# Mutating an antibody against a bacterial isomerase

The target is 5-carboxymethyl-2-hydroxymuconate isomerase from Rhodobacterales. Its binding site spans helices and neighboring loops, mixing charged side chains with nonpolar patches.

Target sequence: MPHATLSYSADLDIDAPALLQEIEEILNAHDPGAGPCKGRAYPAQEFLHTHVLIRISALSKPHRDAAFTAALLSDLEMRIKARLSQACYFTLAIDYSGPNYVTNRFTPEA

Starting antibody Fv: VH: QVKLVESGGGVVQPGRSLRLSCEASGFTFKYRALHWVRQAPGKGLEWVAVIGSNGSVTYYADSVKGRFTISRDNSKNTVFMQMDSLRAEDTAVYYCHRPLVPGAGAPDYWGQGTLVTVSS VL: DIQMTQSPSTLSASVGDRVTITCRASQSDVKFVAWYQQKAGKAPKLLIYKISNLQSGVPSRFSGSGSETDFTLTISSLQPDDVATYYCQQKDTRPRTFGQGTKVEIK

Predicted starting complex, target first:
């Protein structure tokens, strides 16, 4: 049940919806079982240093081992950077959840 | 422009093996997961297997798990399916499929299929 | 697994008729349904994705609707080129199950 958080200094010109969509595509290409990747973007009007910070959270699973994660990070880094046109500090992290979570599709009753 | 071409189908006896190939062109193959979908003669579509873009993650339908192995060679733009311990119920046309990716709006593509007949 | 039950199995209609094909999911809250067209001897072709989105290049006489468990493919005015078998597919869970198909015929 992946999520993506895109935080960046507001002096960067980033097409946040397009970047979040590409992150989802990359995740689902590496793991066809990953499902939708819910994304949000936070441009920071007050910041120190020009930067982008991308955090991806996903469930821990046996097939999401070190080799899988390294290949995924390498692909994400390359393809995200291809969409960036300005010099910046770049941080990309994948966090795997431990056992204490609830994730589901919630539908309120009409 | 986008092309998926299956090969390797044929007639075999139960218990034997076949290896299917799907050669891809017209898109960046290493960025896409690919699927096998089969269709028994006169029957509907059945999803069979999927392989992730770097080849490390695979999923199978219960009906083929343990007997079929999906793999890929990104340097040859090719997906394979090794089919072992074949049974009569595996008789079908096998399609290579690149489905629509959620959120992308990209069209899905199917190959022409390759026929596998398992009979005694 | 989510089962998709299509009806009818076969449908005969005249050119110009409104045609409706239905799919029922075995579980509620299904949000990702695709519709495929397959002509004899050919691979399937995507018509509709995410219940109601028309795929590029598909004639506007095709539409999709539905929610929860009940989904519908509609052909507003049947044409000879629409003779085919139609399949729904759910994409919410694996396996991504297909309905059993609806064969549409002219007459």
């Amino acid at each position: 049940m992946p999520h993506a958080t895109l935080s960046y200094s507001a002096d960067l010109d980033i097409d946040a919806p397009a970047l979040l969509q590409e992150i989802e595509e990359i995740l689902n290409a590496h793991d066809p079982g990953a499902g939708p990747c819910k994304g949000r973007a936070y441009p920071a009007q007050e910041f120190l240093h020009t930067h982008v910070l991308i955090r991806i959270s996903a469930l821990s699973k046996p097939h999401r081992d070190a080799a899988f994660t390294a290949a995924l990070l390498s692909d994400l880094e390359m393809r995200i950077k291809a969409r960036l046109s300005q010099a910046c500090y770049f941080t990309l992290a994948i966090d795997y959840s431990g056992p204490n979570y609830v994730t589901n599709r919630f539908t309120p009753e009409a | 422009q986008v092309k998926l071409v299956e090969s390797g189908g044929g007639v075999v006896q139960p218990g034997r093996s076949l290896r299917l190939s799907c050669e891809a062109s017209g898109f960046t193959f290493k960025y896409r997961a690919l699927h096998w979908v089969r269709q028994a003669p006169g029957k509907g579509l059945e999803w069979v297997a999927v392989i992730g873009s770097n080849g490390s993650v695979t999923y199978y339908a219960d009906s083929v798990k343990g007997r079929f192995t999906i793999s890929r060679d990104n340097s040859k733009n090719t997906v394979f399916m090794q089919m072992d311990s074949l049974r009569a119920e595996d008789t079908a046309v096998y399609y290579c499929h690149r489905p629509l990716v959620p959120g992308a709006g990209a069209p899905d593509y199917w190959g022409q299929g390759t026929l596998v007949t398992v009979s005694s | 697994d989510i089962q998709m039950t299509q009806s009818p199995s076969t449908l005969s209609a005249s050119v110009g008729d409104r045609v409706t094909i239905t799919c029922r999911a075995s579980q509620s809250d299904v949000k990702f349904v695709a519709w495929y067209q397959q002509k004899a001897g050919k691979a399937p072709k995507l018509l509709i994705y995410k219940i109601s989105n028309l795929q590029s290049g598909v004639p506007s006489r095709f539409s999709g609707s539905g929610s929860e468990t009940d989904f519908t493919l509609t052909i507003s005015s049947l044409q000879p080129d629409d003779v085919a078998t139609y399949y729904c597919q759910q994409k919410d869970t694996r396996p991504r199950t297909f309905g059993q198909g609806t064969k549409v015929e002219i007459k």

None of these antibodies has been made or assayed; all structures and outcomes are computed. Binder residues are labeled heavy or light, and numbering runs sequentially along each chain. Each mutant is built on the best design so far, the template.

## Heavy Y31F, S53Y, G103Q and light K31Y

Heavy Y31 rests on target M78 and R79, heavy S53 hydrogen-bonds to the backbone of target A29, heavy G103 grazes target Q21, and light K31 lies against target R105. When you put in these four mutations, predicted affinity falls sharply. No reliable pose emerges, so the cause is unclear.

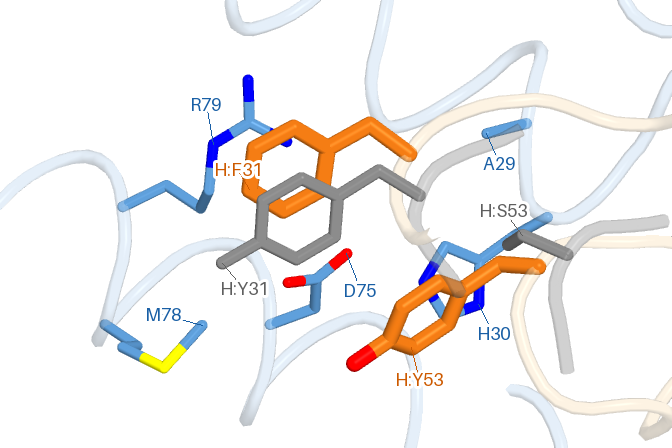
Heavy S53Y and Y31F, old side chains gray and new ones orange, with target A29, M78 and R79 in blue. Each close-up shows one of several predicted models, with close polar atoms joined by dashes; the discussion ignores those that don't recur across predictions.

## Heavy S53H and light R94Y

Heavy S53 sits against target A29, and light R94 against target G33. My read on this pair: probably a large loss in predicted affinity. The complex is uncertain, though either new ring might crowd its surroundings.

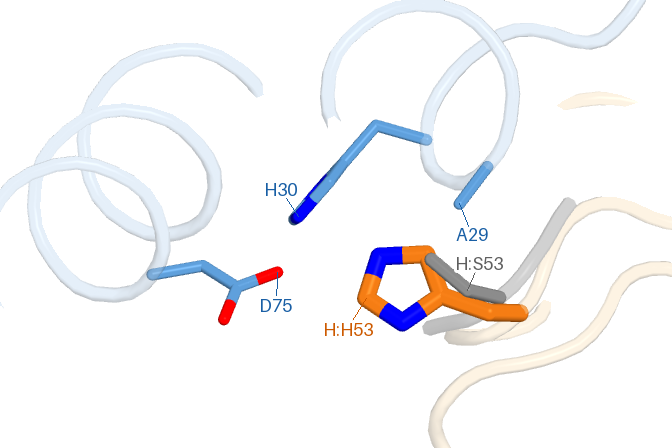
Heavy S53H with target A29, H30 and D75.

## Heavy A104K and light F32W

Heavy A104, in CDR-H3, touches target E25, while light F32 brushes target R105. With these mutations, the binder is predicted to hold on more firmly, and it becomes the template.

The lysine keeps the E25 contact and forms a salt bridge with target E22, despite positive target R83 nearby. The tryptophan makes no lasting contact, so charge pairing is the likelier explanation, though neither mutation is tried alone.

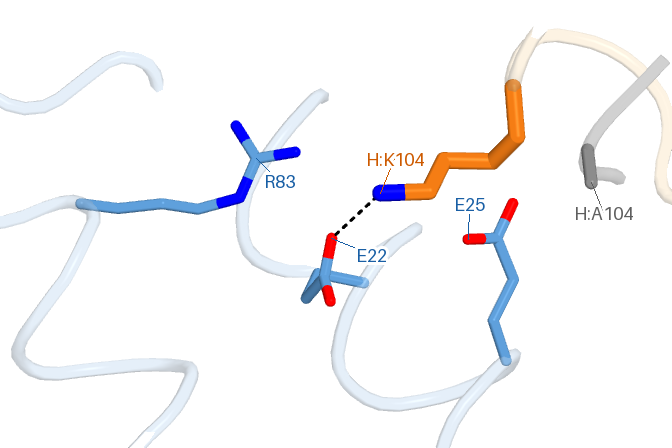
Heavy A104K with target E22, E25 and R83, the old binder overlaid on the new pose.

## Light R94L

Light R94, in CDR-L3, leans on target G33. The leucine mutant is a better predicted binder than the template and replaces it. Leucine only skims target P32 and G33, so added contact doesn't explain the gain. Perhaps this uncharged patch prefers a neutral neighbor.

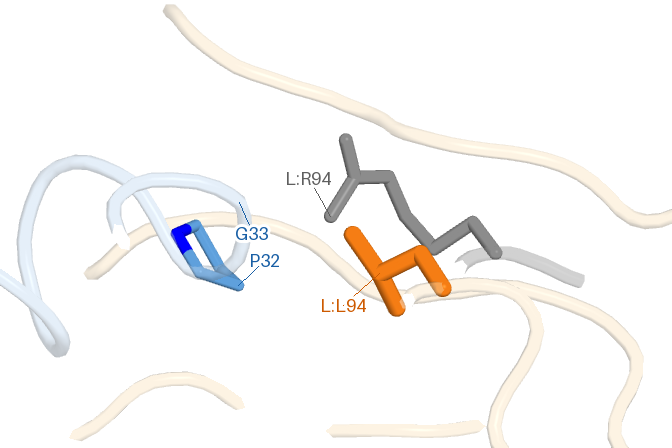
Light R94L with target P32 and G33.

## Heavy V57T and light D92S

Heavy V57 nestles against target D31, H63 and F68, and light D92 forms a salt bridge with target R105. When you make both mutations, predicted affinity drops steeply.

Threonine trades target F68 for P32, and serine loses the bridge. Either loss could matter, and added packing between heavy Y59 and target D31 apparently cannot compensate.

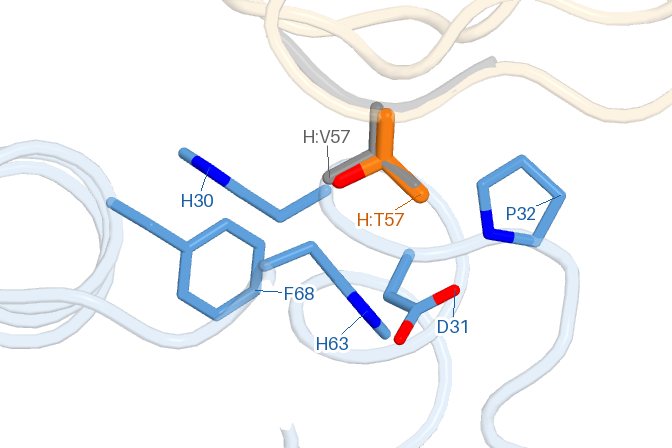
Heavy V57T with target D31, P32, H63 and F68.

## Heavy Y31R, A33L, K104A and light V30I

Heavy Y31 covers target M78 and R79, and heavy K104 pairs with target E22. Heavy A33 grazes target A29 and P32, as light V30 does target R105. My read here: probably a major loss in computed affinity.

There is no dependable pose to inspect. Placing arginine beside target R79 and removing the lysine's salt bridge are both plausible costs.

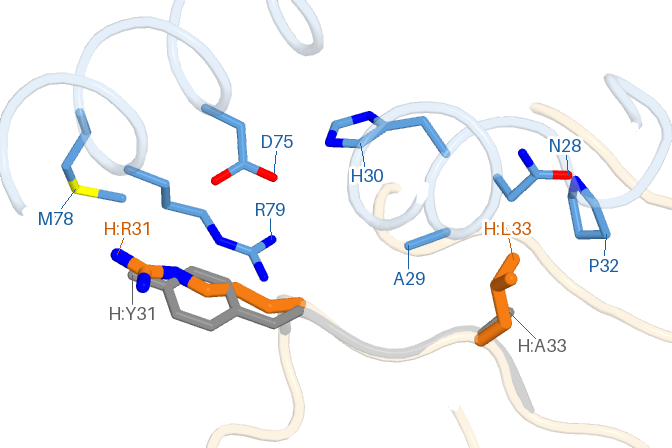
Heavy Y31R and A33L overlaid on the earlier pose, with target A29, P32, M78 and R79.

## Heavy S53D

Heavy S53, in CDR-H2, hydrogen-bonds to target A29 through both backbone and side chain. With aspartate there, the modeled grip is far weaker. The pose is uncertain, but a carboxylate cannot donate a hydrogen bond as serine does, and nearby target D75 may repel it.

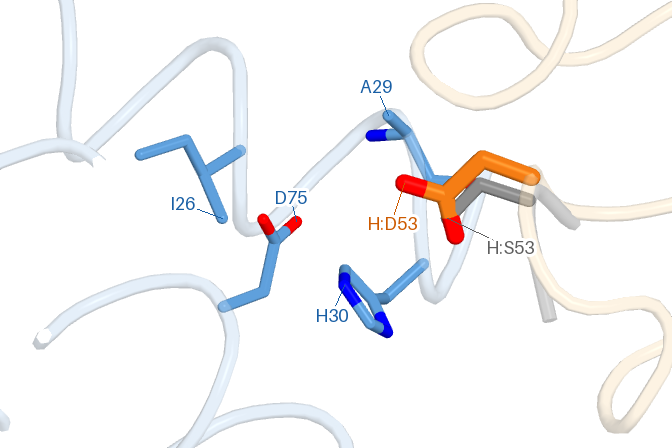
Heavy S53D with target A29, H30 and D75.

## Heavy V101K and light R96P

Heavy V101 contacts target E25, and light R96 hydrogen-bonds to the backbone of target P32. This mutant is predicted to bind about as well as the template, which stays.

Lysine still touches target E25 but forms no salt bridge and approaches positive target R79. Proline loses the hydrogen bond. The effects may be small, or may cancel.

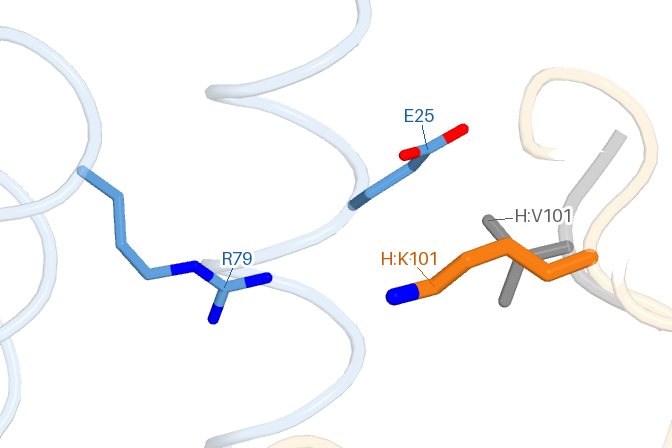
Heavy V101K with target E25 and R79.

## Heavy Y59W and light L94D

Heavy Y59 hydrogen-bonds to target D31 and lies across target P32 and G33, which light L94 also skims. When you introduce this pair, predicted affinity plunges, leaving no trustworthy pose. Tryptophan lacks tyrosine's hydroxyl, and aspartate brings charge to an uncharged patch; either could be responsible.

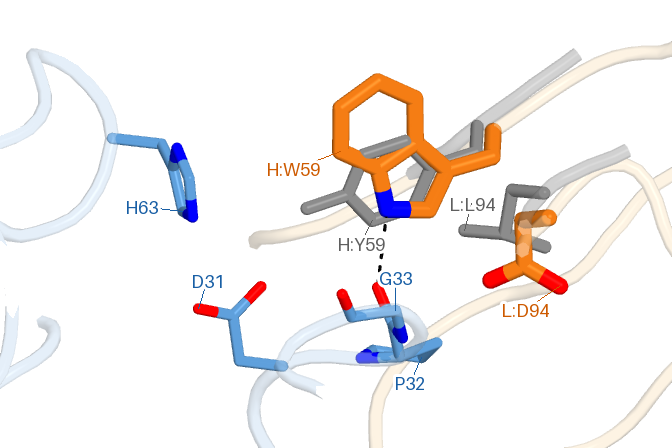
Heavy Y59W and light L94D with target D31, P32 and G33.

## Heavy Y59L and V101F

Heavy Y59 engages the target loop from D31 to G33, while heavy V101 meets target E25. My read on these two: probably much lower predicted affinity.

Phenylalanine preserves the E25 contact, but leucine loses the D31 hydrogen bond and hardly reaches the loop. Light R96 also loses its bond to target P32, suggesting a looser hold on that loop overall.

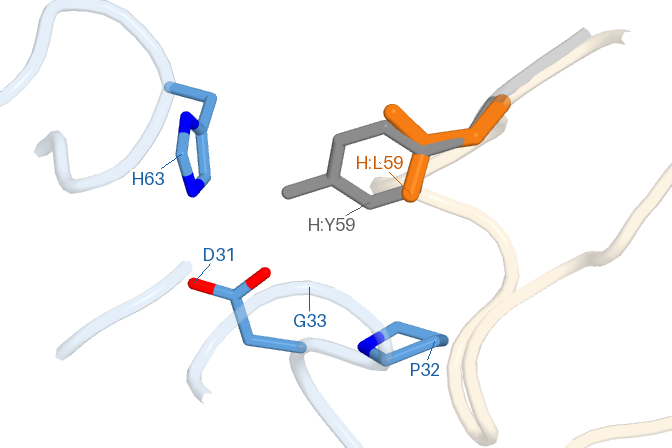
Heavy Y59L with target D31, P32 and G33.

## Light K31L

In the template, light K31 of CDR-L1 only brushes target R105. With leucine, the binder is expected to hold about as firmly, so the template is unchanged. Leucine settles against R105, apparently for little benefit.

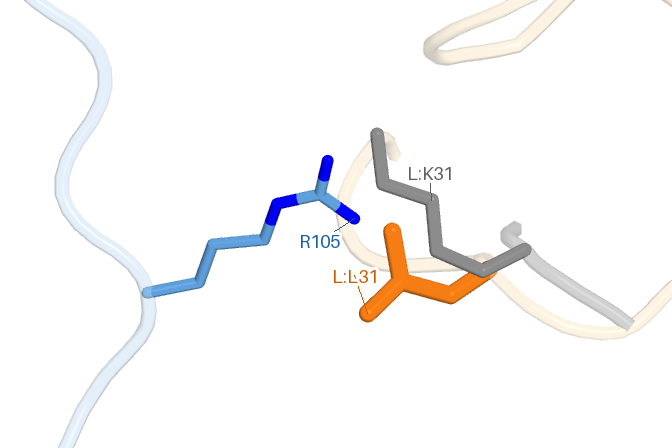
Light K31L with target R105.

## Heavy K104F

Heavy K104 bridges to target E22 and rests on target E25. The phenylalanine mutant is a worse predicted binder than the template. The ring keeps the packing but loses the salt bridge, supporting the idea that positive charge matters here.

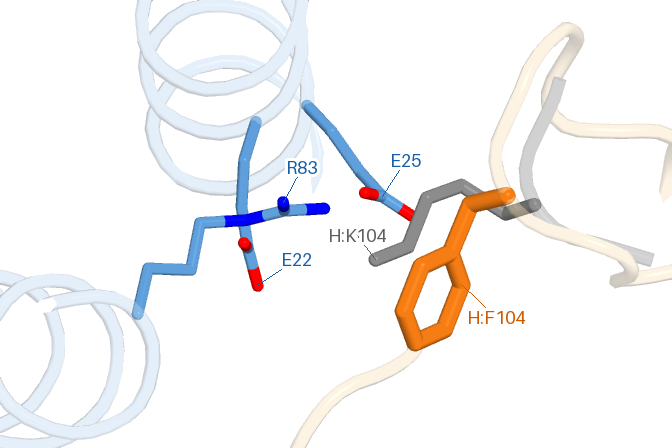
Heavy K104F with target E22, E25 and R83.

## Heavy V50I, S53G, V57P and V101I

Heavy V50, S53 and V101 touch target P32, A29 and E25 respectively, and heavy V57 meets target D31, H63 and F68. When you change all four, predicted affinity falls a long way. No pose is convincing, but flexible glycine and rigid proline could both reshape CDR-H2.

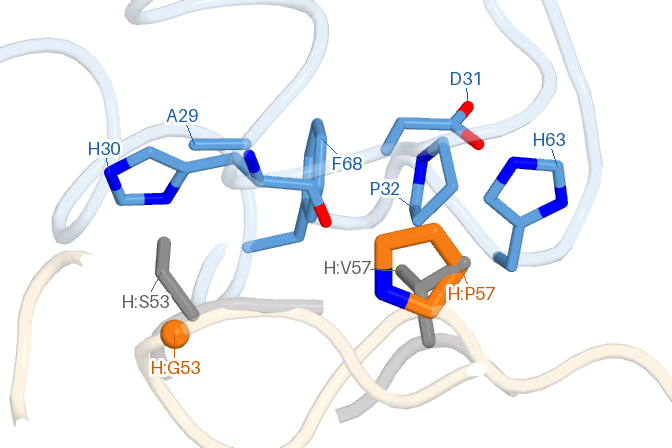
Heavy V57P and S53G overlaid on the earlier pose, with target A29, D31, H63 and F68.

## Heavy G52A, Y59Q and light D92E, L94I

Heavy G52 grazes target A29, H30 and P32, and heavy Y59 bonds to target D31. Light D92 pairs with target R105, while light L94 skims target P32 and G33. My read on the set: probably a large loss in modeled affinity.

Alanine adds packing, glutamate keeps the salt bridge, and isoleucine changes little. However, glutamine loses the D31 bond and heavy V57 slips off target D31 and H63, which may explain the drop.

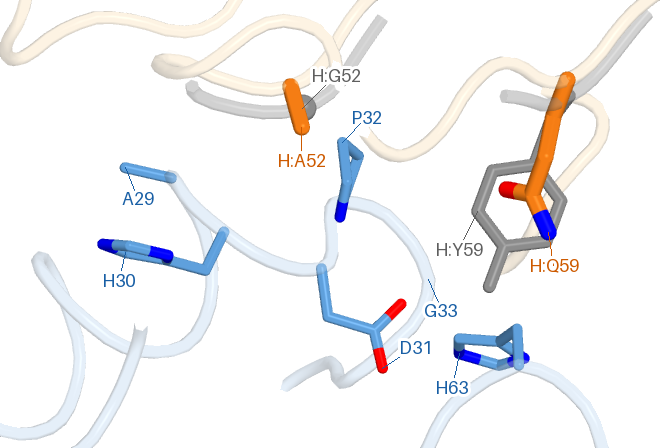
Heavy G52A and Y59Q with target H30, D31, P32 and G33.

## Heavy S53Q

Heavy S53 offers its hydroxyl to the backbone of target A29. With glutamine, the binder is predicted to hold less firmly. The backbone-to-backbone bond survives, and new hydrogen bonds reach target H30 and D75, but the side-chain bond to A29 is gone. Serine's compact fit seems to be worth more.

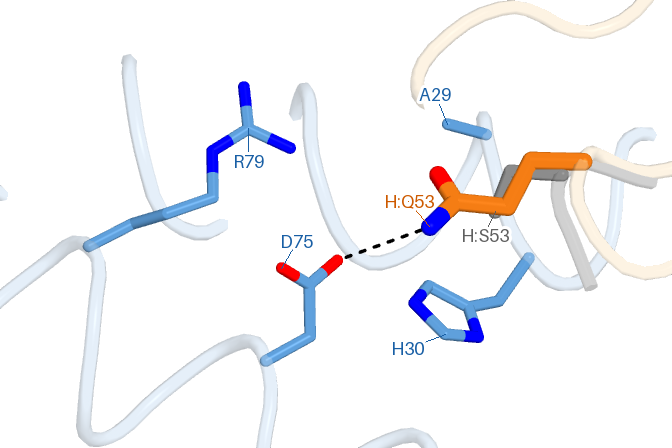
Heavy S53Q with target A29, H30 and D75.

## Heavy L100P, V101I, G103F and light K31L

Heavy L100 has no stable target contact, heavy V101 touches target E25, heavy G103 grazes target Q21, and light K31 brushes target R105. This mutant is a better predicted binder than the template and takes its place.

Phenylalanine lies against target E24, G35 and P36, isoleucine spans target E25 and N28, and leucine meets R105. Proline has no steady partner. Heavy K104 gains a salt bridge to E25 and is no longer close to target R83, while heavy P102 loses a backbone bond to Q21 and heavy Y59 leaves target P32. Since light K31L alone makes little difference, the CDR-H3 mutations probably drive the gain, though their shares are unknown.

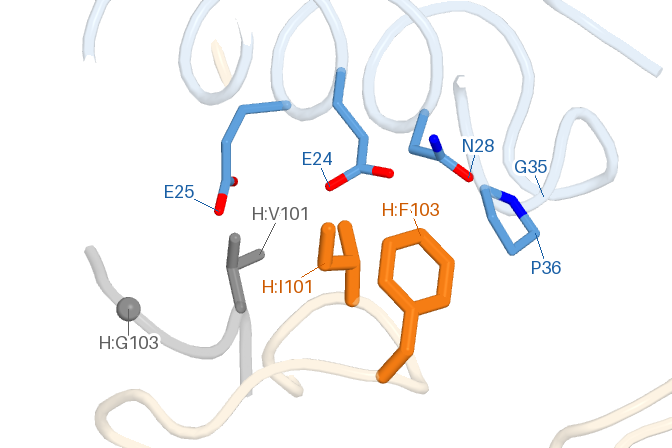
Heavy G103F and V101I with target E24, E25, N28, G35 and P36, the old binder overlaid on the new pose.

## The combined mutations

The best design carries heavy L100P, V101I, G103F and A104K with light K31L, F32W and R94L. It is predicted to bind far better than the starting antibody, through a confidently modeled interface.

Final sequence: VH: QVKLVESGGGVVQPGRSLRLSCEASGFTFKYRALHWVRQAPGKGLEWVAVIGSNGSVTYYADSVKGRFTISRDNSKNTVFMQMDSLRAEDTAVYYCHRPPIPFKGAPDYWGQGTLVTVSS VL: DIQMTQSPSTLSASVGDRVTITCRASQSDVLWVAWYQQKAGKAPKLLIYKISNLQSGVPSRFSGSGSETDFTLTISSLQPDDVATYYCQQKDTLPRTFGQGTKVEIK

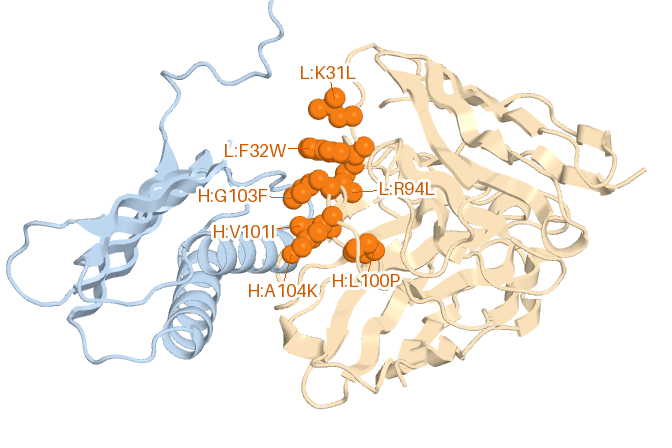
The final complex, target pale blue and binder pale orange, with mutated side chains as orange spheres.

## What this target wants

The predictions favor preserving CDR-H2: a small serine at heavy 53 for the backbone of target A29, tyrosine at heavy 59 for target D31, and valines at heavy 50 and 57 against target P32 and F68. Heavy Y31 covers target M78 and R79. Of these, only heavy 53 is probed alone.

In CDR-H3, they favor a positive charge at heavy 104 near target E22 and E25, probably helped by an aromatic ring at heavy 103 and a branched nonpolar side chain at heavy 101. Leucine suits light 94, beside target P32, while light L31 and W32 rest on target R105 and P36.

They argue against larger or acidic residues at heavy 53 and against removing the charge at heavy 104. More tentatively, they discourage replacing heavy V57 or Y59, or putting a charge at light 94.